# Designing a nanobody against a DUF4325 protein

The target is a DUF4325 domain-containing protein from unclassified Elusimicrobiota.

Target sequence: MTSSDGIKTQLKIKDLCGRSTVTRQDGKKVYRVIIKHWDKVDRIEVDFGNLTIASVSFLDEAVGQLALRYTRNEFASKIKLCRITHRDKRLLNDIITSRYRQRRKKNRI

Starting nanobody, numbered sequentially along the chain: QVQLVESGGGSVQAGGSLRLSCAASGSLFFINVMGWFRQAPGKEREGVAALDRFSGNTYYADSVKGRFTVSLDNAKNTVYLQMNSLKPEDTALYYCAAALSPTRSPLSPKEYNYWGQGTQVTVSA

Predicted complex (target, then binder):
């Protein structure tokens, strides 16, 4: 079990994307950065601070798609969502639950 | 969307026991902390007990420690509150609540995203 003193990286979405109203393509960029760091660090802190709009399409592309690639336990141990609003967290909860259901369906082969 | 349905409330004499249940359904992926809250007439809603589904850690208000036990059946997505040695001051409307992330303040109502409609517990002297 890795201690809480592991290597961490912070991904500030606004800084990465350069805007406060983030697009679907910005979501894809966030996803790619998360994947790039996944095996290099113990924790990725995804920071939603200073964003104006976190649409369903952005949330799904940035974070929701991780459900198709990683298990719930892997996600929980690796990802920390920082400064996300309750409203956006509720949207993401619906999105990522749907993506895990999709993944389970594929894995039954 | 998340639905929380409480059951198990009722009337009991002081010293008695009750077991509350809260069945959760819907989009449960991020549901990390489930908590029990209560509100007596004329008082503010207060945290009673909570359980972090990932770590298994439990939390209790000082007023109920040693008398109440929170537990979880993951297969049924149901959290329970076993209430023993009940006192008249435990009389309240009891609510189940669910939070989408871990919290340092699991007994604070503001940390919770979803709420049930409540079940009444009445303890007679």
């Amino acid at each position: 079990m890795t201690s809480s003193d592991g290597i961490k990286t912070q991904l500030k979405i606004k800084d990465l994307c350069g805007r406060s109203t983030v697009t679907r393509q910005d979501g894809k960029k966030v996803y790619r950065v998360i994947i790039k760091h996944w095996d290099k660090v113990d924790r990725i802190e995804v920071d939603f601070g200073n964003l104006t709009i976190a649409s369903v399409s952005f949330l799904d592309e940035a974070v929701g798609q991780l459900a198709l690639r990683y298990t719930r336990n892997e996600f929980a141990s690796k990802i920390k969502l920082c400064r996300i609003t309750h409203r956006d967290k509720r949207l993401l909860n619906d999105i990522i639950t749907s993506r895990y259901r999709q993944r389970r369906k594929k894995n039954r082969i | 969307q998340v639905q929380l349905v409480e059951s198990g409330g009722g009337s009991v004499q002081a010293g008695g026991s009750l077991r509350l249940s809260c069945a959760a359904s819907g989009s449960l992926f991020f549901i990390n902390v489930m908590g029990w809250f209560r509100q007596a007439p004329g008082k503010e809603r207060e945290g009673v007990a909570a359980l972090d589904r990932f770590s298994g850690n439990t939390y209790y208000a000082d007023s109920v420690k040693g008398r109440f036990t929170v537990s979880l059946d993951n297969a049924k997505n149901t959290v329970y509150l076993q209430m023993n040695s009940l006192k008249p001051e435990d009389t309240a409307l009891y609510y189940c609540a669910a939070a989408l992330s871990p919290t340092r303040s699991p007994l604070s109502p503001k940390e919770y995203n979803y709420w049930g409609q409540g079940t009444q517990v009445t303890v007679s002297a």

All structures and binding outcomes here come from computer prediction; none has been measured experimentally.

## CDR1 and its neighbouring loops

The first mutant combines F29L and V33T in CDR1 with E111K and N113Q in CDR3. Predicted affinity is lower, so the starting design remains the running best. There, the binder's Phe29 lies against target Arg72, Phe75, Ile96, Thr97 and Tyr100. Binder Asn113 only grazes the target, and Val33 and Glu111 make no lasting contact. The mutant has no reliable pose, and no single mutation can be blamed.

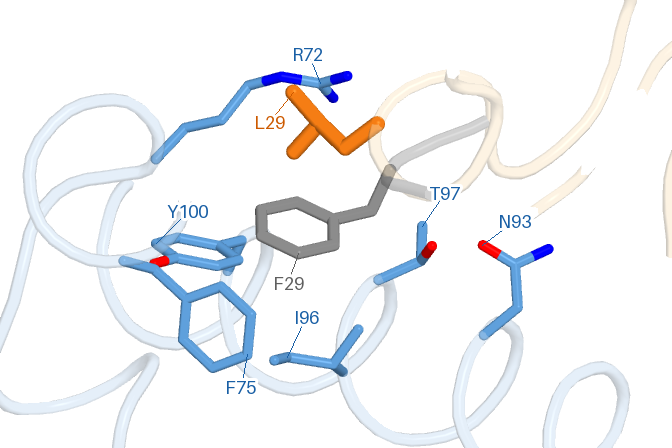
F29L overlaid on the earlier pose near target Arg72, Phe75 and Tyr100, with the old side chain gray, the new one orange and target residues blue. Each close-up shows one of several predicted models, with close polar atoms joined by dashes; a bond that most other predictions lack is treated as absent in the text.

With L28T in CDR1, F54Q in CDR2 and S101F in CDR3, predicted affinity is essentially unchanged, and the mutations are not kept. Binder residue 28 stays at the fringe of the interface, and 54 stays clear of it. Where the binder's Ser101 brushed target Lys89, the larger Phe101 rests against Lys89 and Ile84, with no net benefit in this combination.

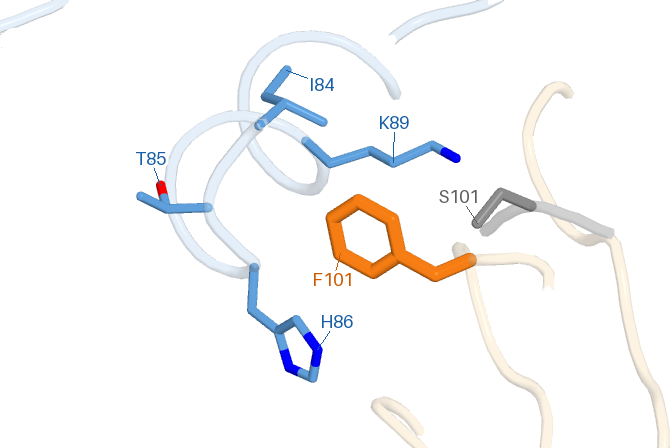
S101F beside target Ile84, His86 and Lys89.

Next come S27F in CDR1 and L100Q and K110L in CDR3, which lower predicted affinity and leave the pose uncertain. The binder's Ser27 hydrogen-bonds to target Asp94, which a phenylalanine side chain cannot do. Binder Leu100 lies along target Lys89, Arg90 and Asn93, and glutamine would make that contact more polar. Either loss could matter, while binder Lys110 has only a glancing contact with target His86 to lose.

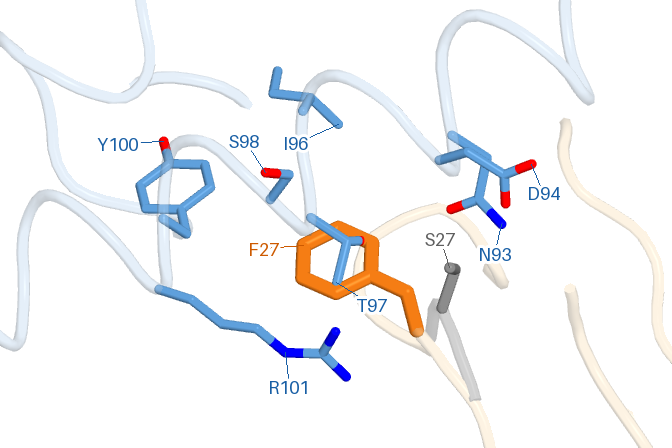
S27F overlaid on the earlier pose, near target Asn93, Asp94 and Thr97.

L28I, F29L and V33T, all in CDR1, give lower predicted affinity and no dependable pose. Of the original binder residues, only Phe29 is well engaged, and leucine offers less surface. However, both mutants containing F29L also contain V33T, which could disturb the loop's support without touching the target. Their effects cannot be separated.

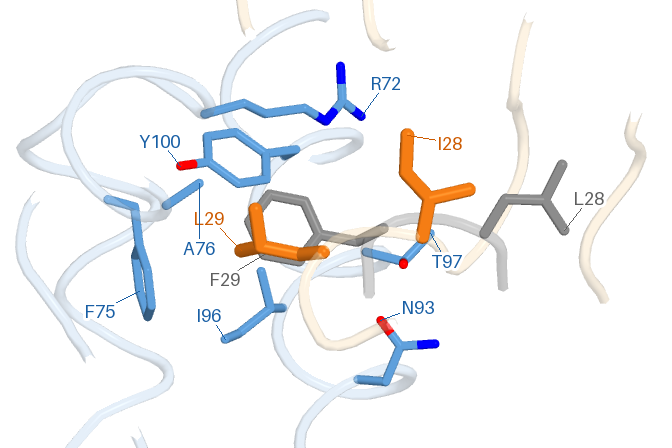
F29L and L28I near target Arg72, Ile96, Thr97 and Tyr100.

## The target's basic residues

S101D alone, in CDR3, lowers predicted affinity. The binder's Ser101 lightly touches target Lys89, so an acid might seem a natural partner, yet the model cannot place the mutant with confidence. Perhaps the carboxylate sheds water without reaching a good salt-bridge geometry. A nearby opposite charge does not guarantee a gain.

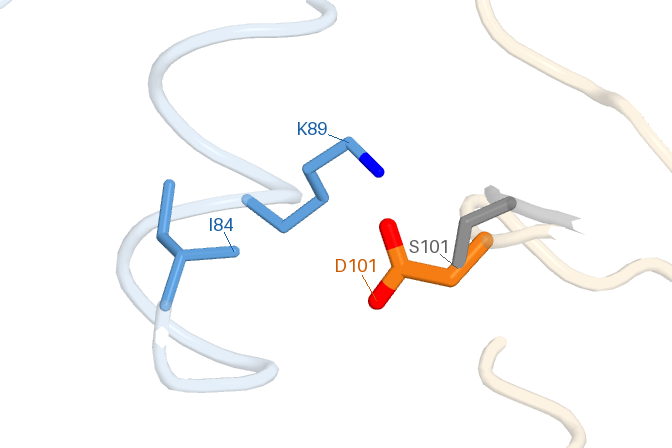
S101D overlaid on the earlier pose, beside target Ile84 and Lys89.

For L28T in CDR1, R53I in CDR2 and S108D in CDR3, predicted affinity is lower, with no reliable pose. The binder's Arg53 sits near target Arg72, so replacing it should relieve repulsion. Binder Leu28 is peripheral, and Ser108 has no stable contact. The contacts do not explain this result.

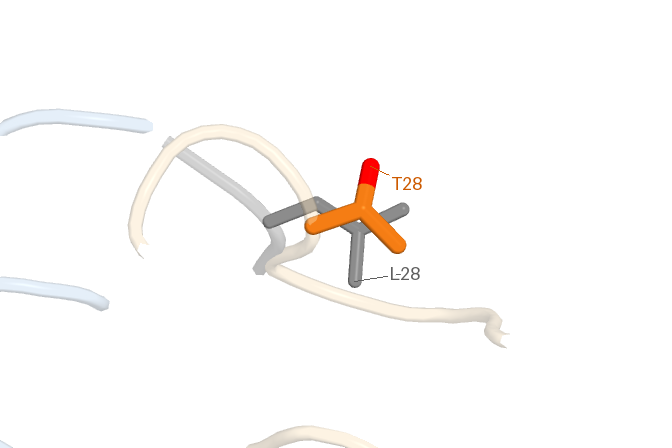
L28T overlaid on the earlier pose, with no target residue close enough to draw.

The single CDR3 mutation Y114V gives lower predicted affinity. The binder's Tyr114 rests on target Arg90, whose long chain and flat guanidinium group suit an aromatic ring. Valine is probably too short to cover that surface, and the pose becomes uncertain.

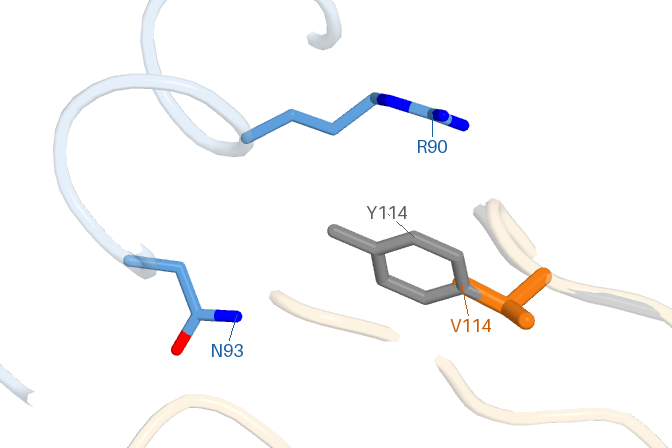
Y114V overlaid on the earlier pose, near target Arg90 and Asn93.

## The hydrophobic patch around target Phe75

F29P, F30H and I31Y in CDR1 join N113G in CDR3. Predicted affinity is lower, and no convincing pose emerges. The binder's Phe30 sits against target Phe75, Leu81, Leu92 and Ile96, a greasy surface likely to suit histidine less well. Proline removes the neighbouring ring and restricts the backbone. Binder Ile31 and Asn113 make only slight contact, though their replacements could also reshape the loops.

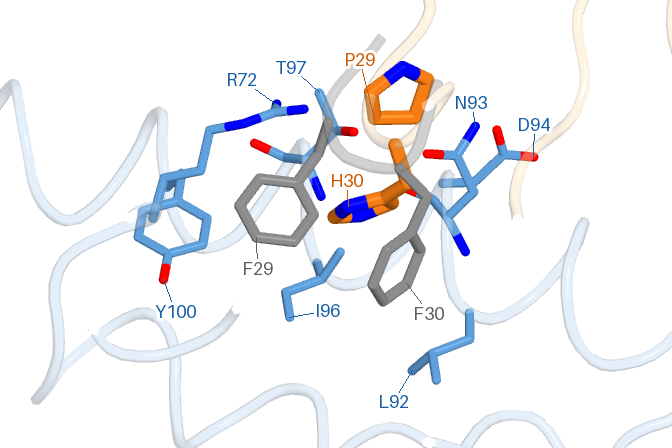
F30H and F29P overlaid on the earlier pose, near target Arg72, Leu92, Ile96 and Tyr100.

Combining F30L in CDR1 with S101G and Y114G in CDR3 lowers predicted affinity and leaves the placement unclear. Leucine keeps binder position 30 hydrophobic, but the glycines may loosen CDR3, and one removes the ring from target Arg90. Since shortening binder Tyr114 is unfavorable by itself, this mutant says little about leucine.

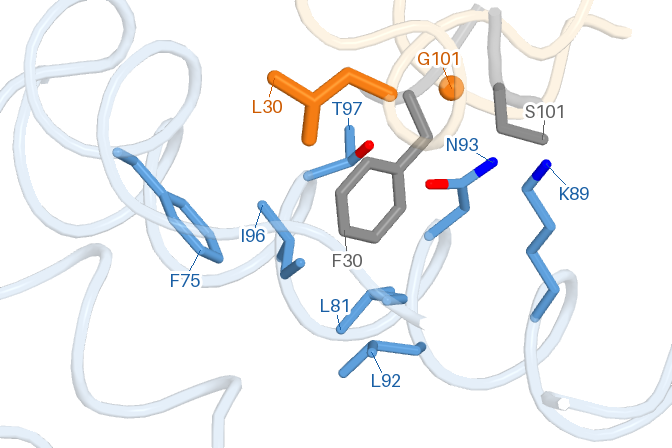
F30L and S101G near target Phe75, Leu81, Lys89 and Ile96.

F30T in CDR1, with R53L and F54Q in CDR2, yields lower predicted affinity and no trustworthy pose. Small, polar threonine would cover little of the patch beneath the binder's Phe30. That is a plausible cause, but both mutants that replace binder Arg53 fare poorly, so the arginine may help despite its positive neighbour.

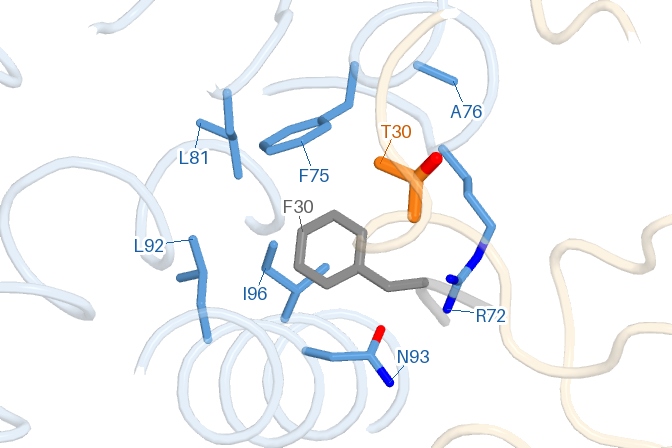
F30T near target Phe75, Leu81, Leu92 and Ile96.

## CDR3 beside target His86 and Lys89

With S101N alone, predicted affinity stays about level, and the starting design is still the running best. The binder's Asn101 forms a hydrogen bond to target Lys89, which serine only brushed. An exposed hydrogen bond largely replaces bonds to water, which may be why it adds so little.

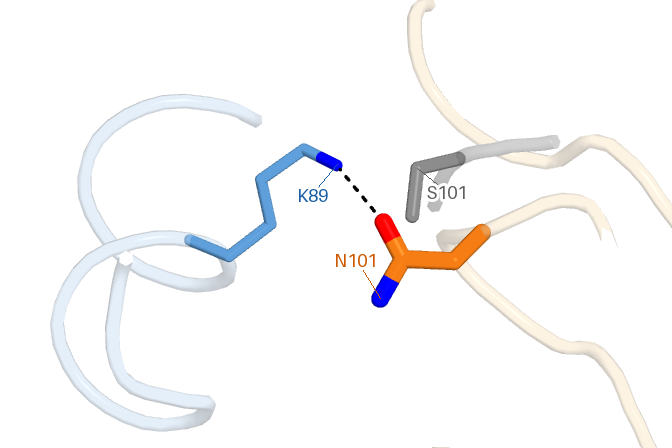
S101N beside target Lys89.

S101F, K110S and N113D, all in CDR3, raise predicted affinity, and this mutant becomes the running best. The original residues made only glancing contacts. Now binder Phe101 lies against target Phe75, Leu81 and Lys89, and the backbone at binder Ser110 is hydrogen-bonded to target His86. Binder Asp113 forms a salt bridge with target Lys89, a hydrogen bond to His86 and a backbone hydrogen bond with Arg90. Trading a lysine for serine and adding an acid plausibly suits this basic surface, though no mutation is isolated.

Other contacts adjust too. Binder Tyr114 gains a hydrogen bond to target Asn93, and binder Phe30 reaches target Arg72 and Tyr100. Binder Gly26 loses its bond to target Arg101, and binder Ser27 loses some packing.

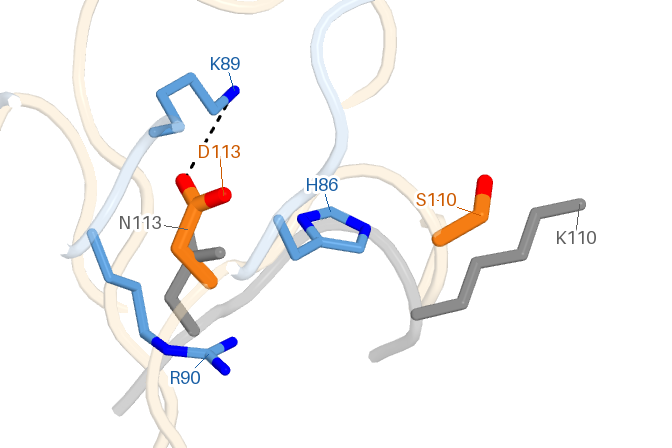
N113D and K110S beside target His86, Lys89 and Arg90.

## CDR1 between target Arg72 and Ile96

F30M gives higher predicted affinity and is carried into the running best. The binder's Met30 keeps the phenylalanine's contacts with target Phe75 and Ile96 but gives up Arg72 and Tyr100. A flexible hydrophobic chain may fit the patch comfortably, although the contacts alone do not explain the gain.

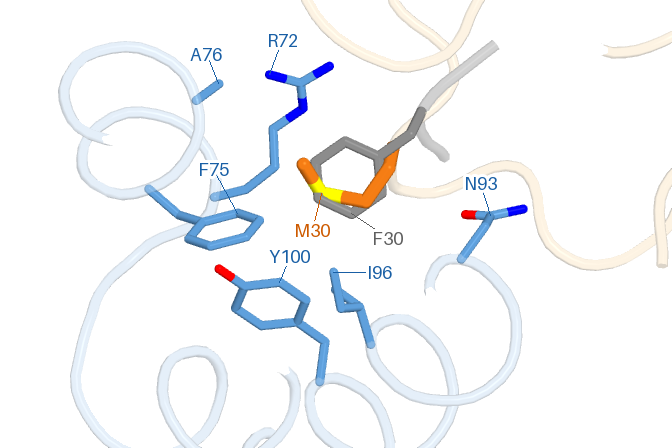
F30M near target Arg72, Phe75, Ile96 and Tyr100.

After N32W, also in CDR1, predicted affinity is much lower. The binder's Asn32 hydrogen-bonds to target Arg72, whereas Trp32 presses against Arg72 and Tyr100, and the pose shifts. Binder Met30 and Leu100 gain backbone hydrogen bonds with target Asn93, but binder Gln1 and Ser27 lose their bonds to target Asp94, and Ser27 also loses its bond to Asn93. The indole may be too bulky to fit without moving the whole nanobody.

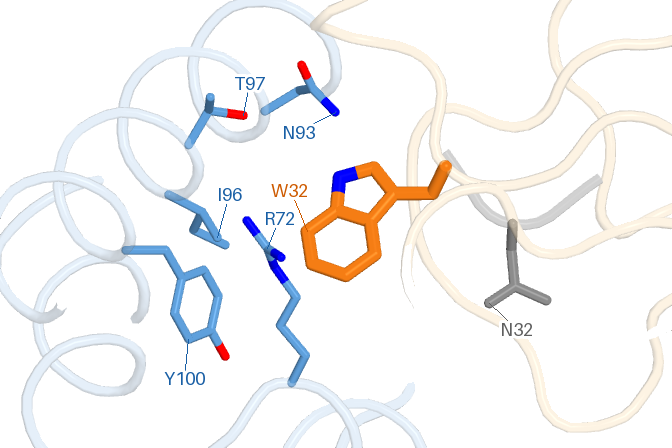
N32W near target Arg72, Thr97 and Tyr100.

F29E and M30Q in CDR1, with L100Q in CDR3, give far lower predicted affinity and no credible pose. In the running best, binder Phe29 meets target Thr97, Tyr100 and Arg104, binder Met30 covers the hydrophobic patch, and binder Leu100 lies along target Lys89 and Asn93. Making them all polar or charged probably sacrifices much of the nonpolar contact.

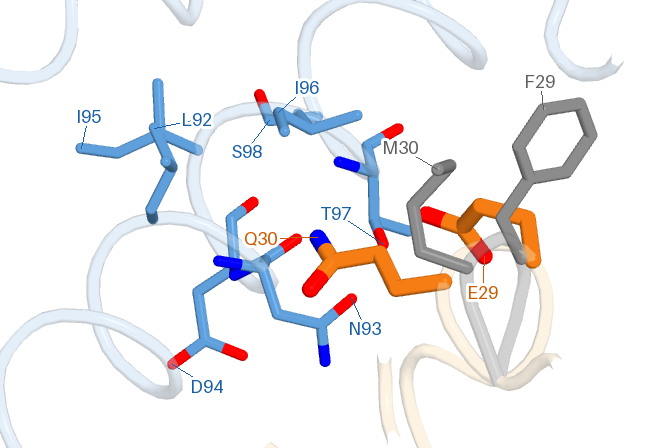
M30Q and F29E overlaid on the earlier pose, near target Asn93, Ile96 and Thr97.

The next mutant carries F29L, M30F and N32F in CDR1 and F54Q in CDR2. Predicted affinity is higher, making it the running best. Binder Leu29 retains the backbone hydrogen bond with target Arg72 and lies against Arg72 and Tyr100, giving up Thr97 and Arg104. The restored binder Phe30 again spans target Arg72, Phe75, Ile96 and Tyr100. Binder Phe32 trades a hydrogen bond for packing on target Arg72, while binder Gln54 largely withdraws from it.

In effect, a ring leaves CDR2 and a smaller ring than tryptophan's meets the arginine from CDR1. The credit belongs to the combination, which also shows that leucine can work at binder position 29 in this setting.

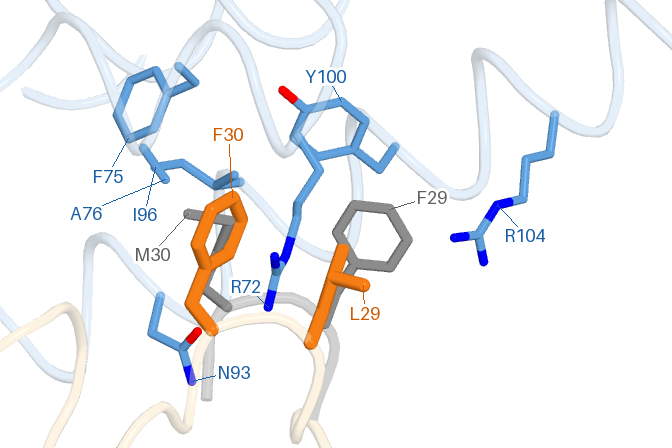
M30F and F29L near target Arg72, Phe75, Ile96 and Tyr100.

## The interface at target Arg72 and Arg90

L29I and F32I in CDR1, together with Y112N and Y114L in CDR3, make predicted affinity much lower, with no reliable pose. Binder Leu29 and Phe32 both rest on target Arg72, and isoleucine, branched near the backbone, may fit less well. Binder Tyr112 merely skims target His86, but replacing binder Tyr114 removes the ring on target Arg90 and the hydrogen bond to Asn93. Several losses may contribute.

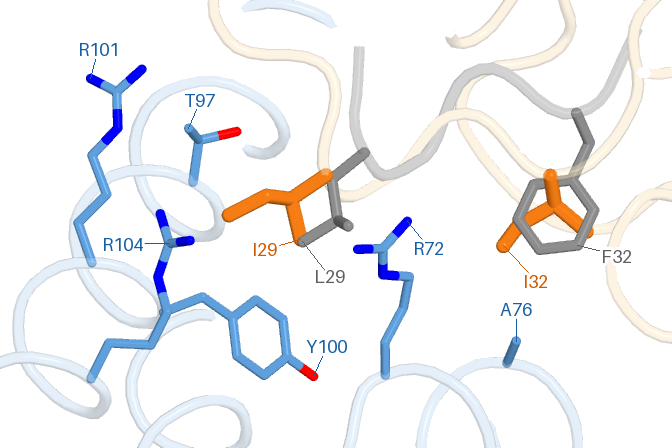
L29I and F32I near target Arg72, Thr97 and Tyr100.

Y114V is tested alone on the current running best, and predicted affinity is far lower. The pose is again uncertain. Valine can supply neither the binder tyrosine's broad contact with target Arg90 nor its side-chain hydrogen bonding near Asn93. Losses in both backgrounds suggest that this residue anchors CDR3.

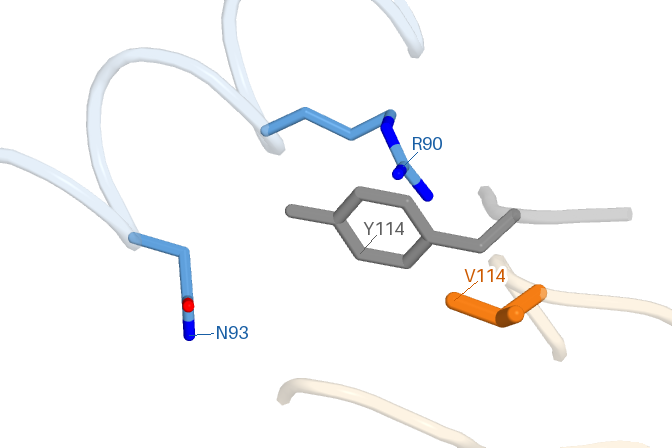
Y114V near target Arg90 and Asn93.

## What the target wants from a binder

The best design overall carries F29L, N32F, F54Q, S101F, K110S and N113D, with position 30 back at phenylalanine. Its predicted affinity is much higher than the starting design's, and its interface is modelled with confidence.

Final sequence: QVQLVESGGGSVQAGGSLRLSCAASGSLLFIFVMGWFRQAPGKEREGVAALDRQSGNTYYADSVKGRFTVSLDNAKNTVYLQMNSLKPEDTALYYCAAALFPTRSPLSPSEYDYWGQGTQVTVSA

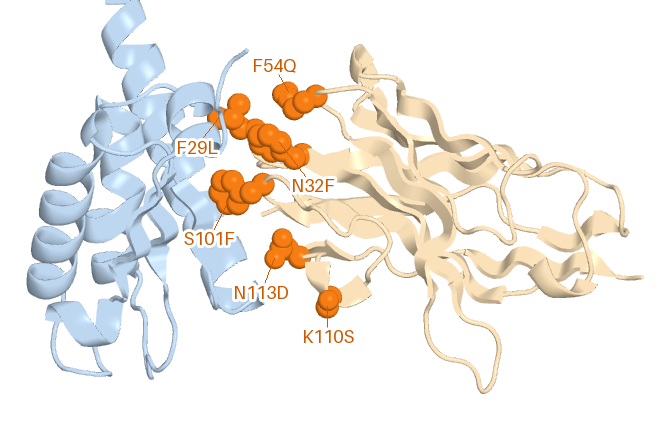
The whole final complex, with the target pale blue, the binder pale orange and side chains that differ from the start as orange spheres.

On this mostly helical site, the predictions favor a hydrophobic CDR1. Binder position 30 suits phenylalanine or methionine against target Phe75 and Ile96, while binder Leu29 and Phe32 work together around target Arg72. Binder Ser27 and the framework residue Gln1 provide hydrogen bonds to target Asp94.

In CDR3, the clearest preference is for Tyr114 against target Arg90 and Asn93. The predictions also favor retaining binder Leu100 and combining Phe101 on the hydrophobic patch, Ser110 beside target His86 and Asp113 paired with target Lys89.

They argue against valine at binder position 114, tryptophan at 32 and aspartate at 101. Polar replacements at 29, 30 and 100 also look unfavorable, although these are tested only in combinations. The modelled target rewards nonpolar cover for its hydrophobic patch and arginines, and accepts an acid where the geometry allows a salt bridge.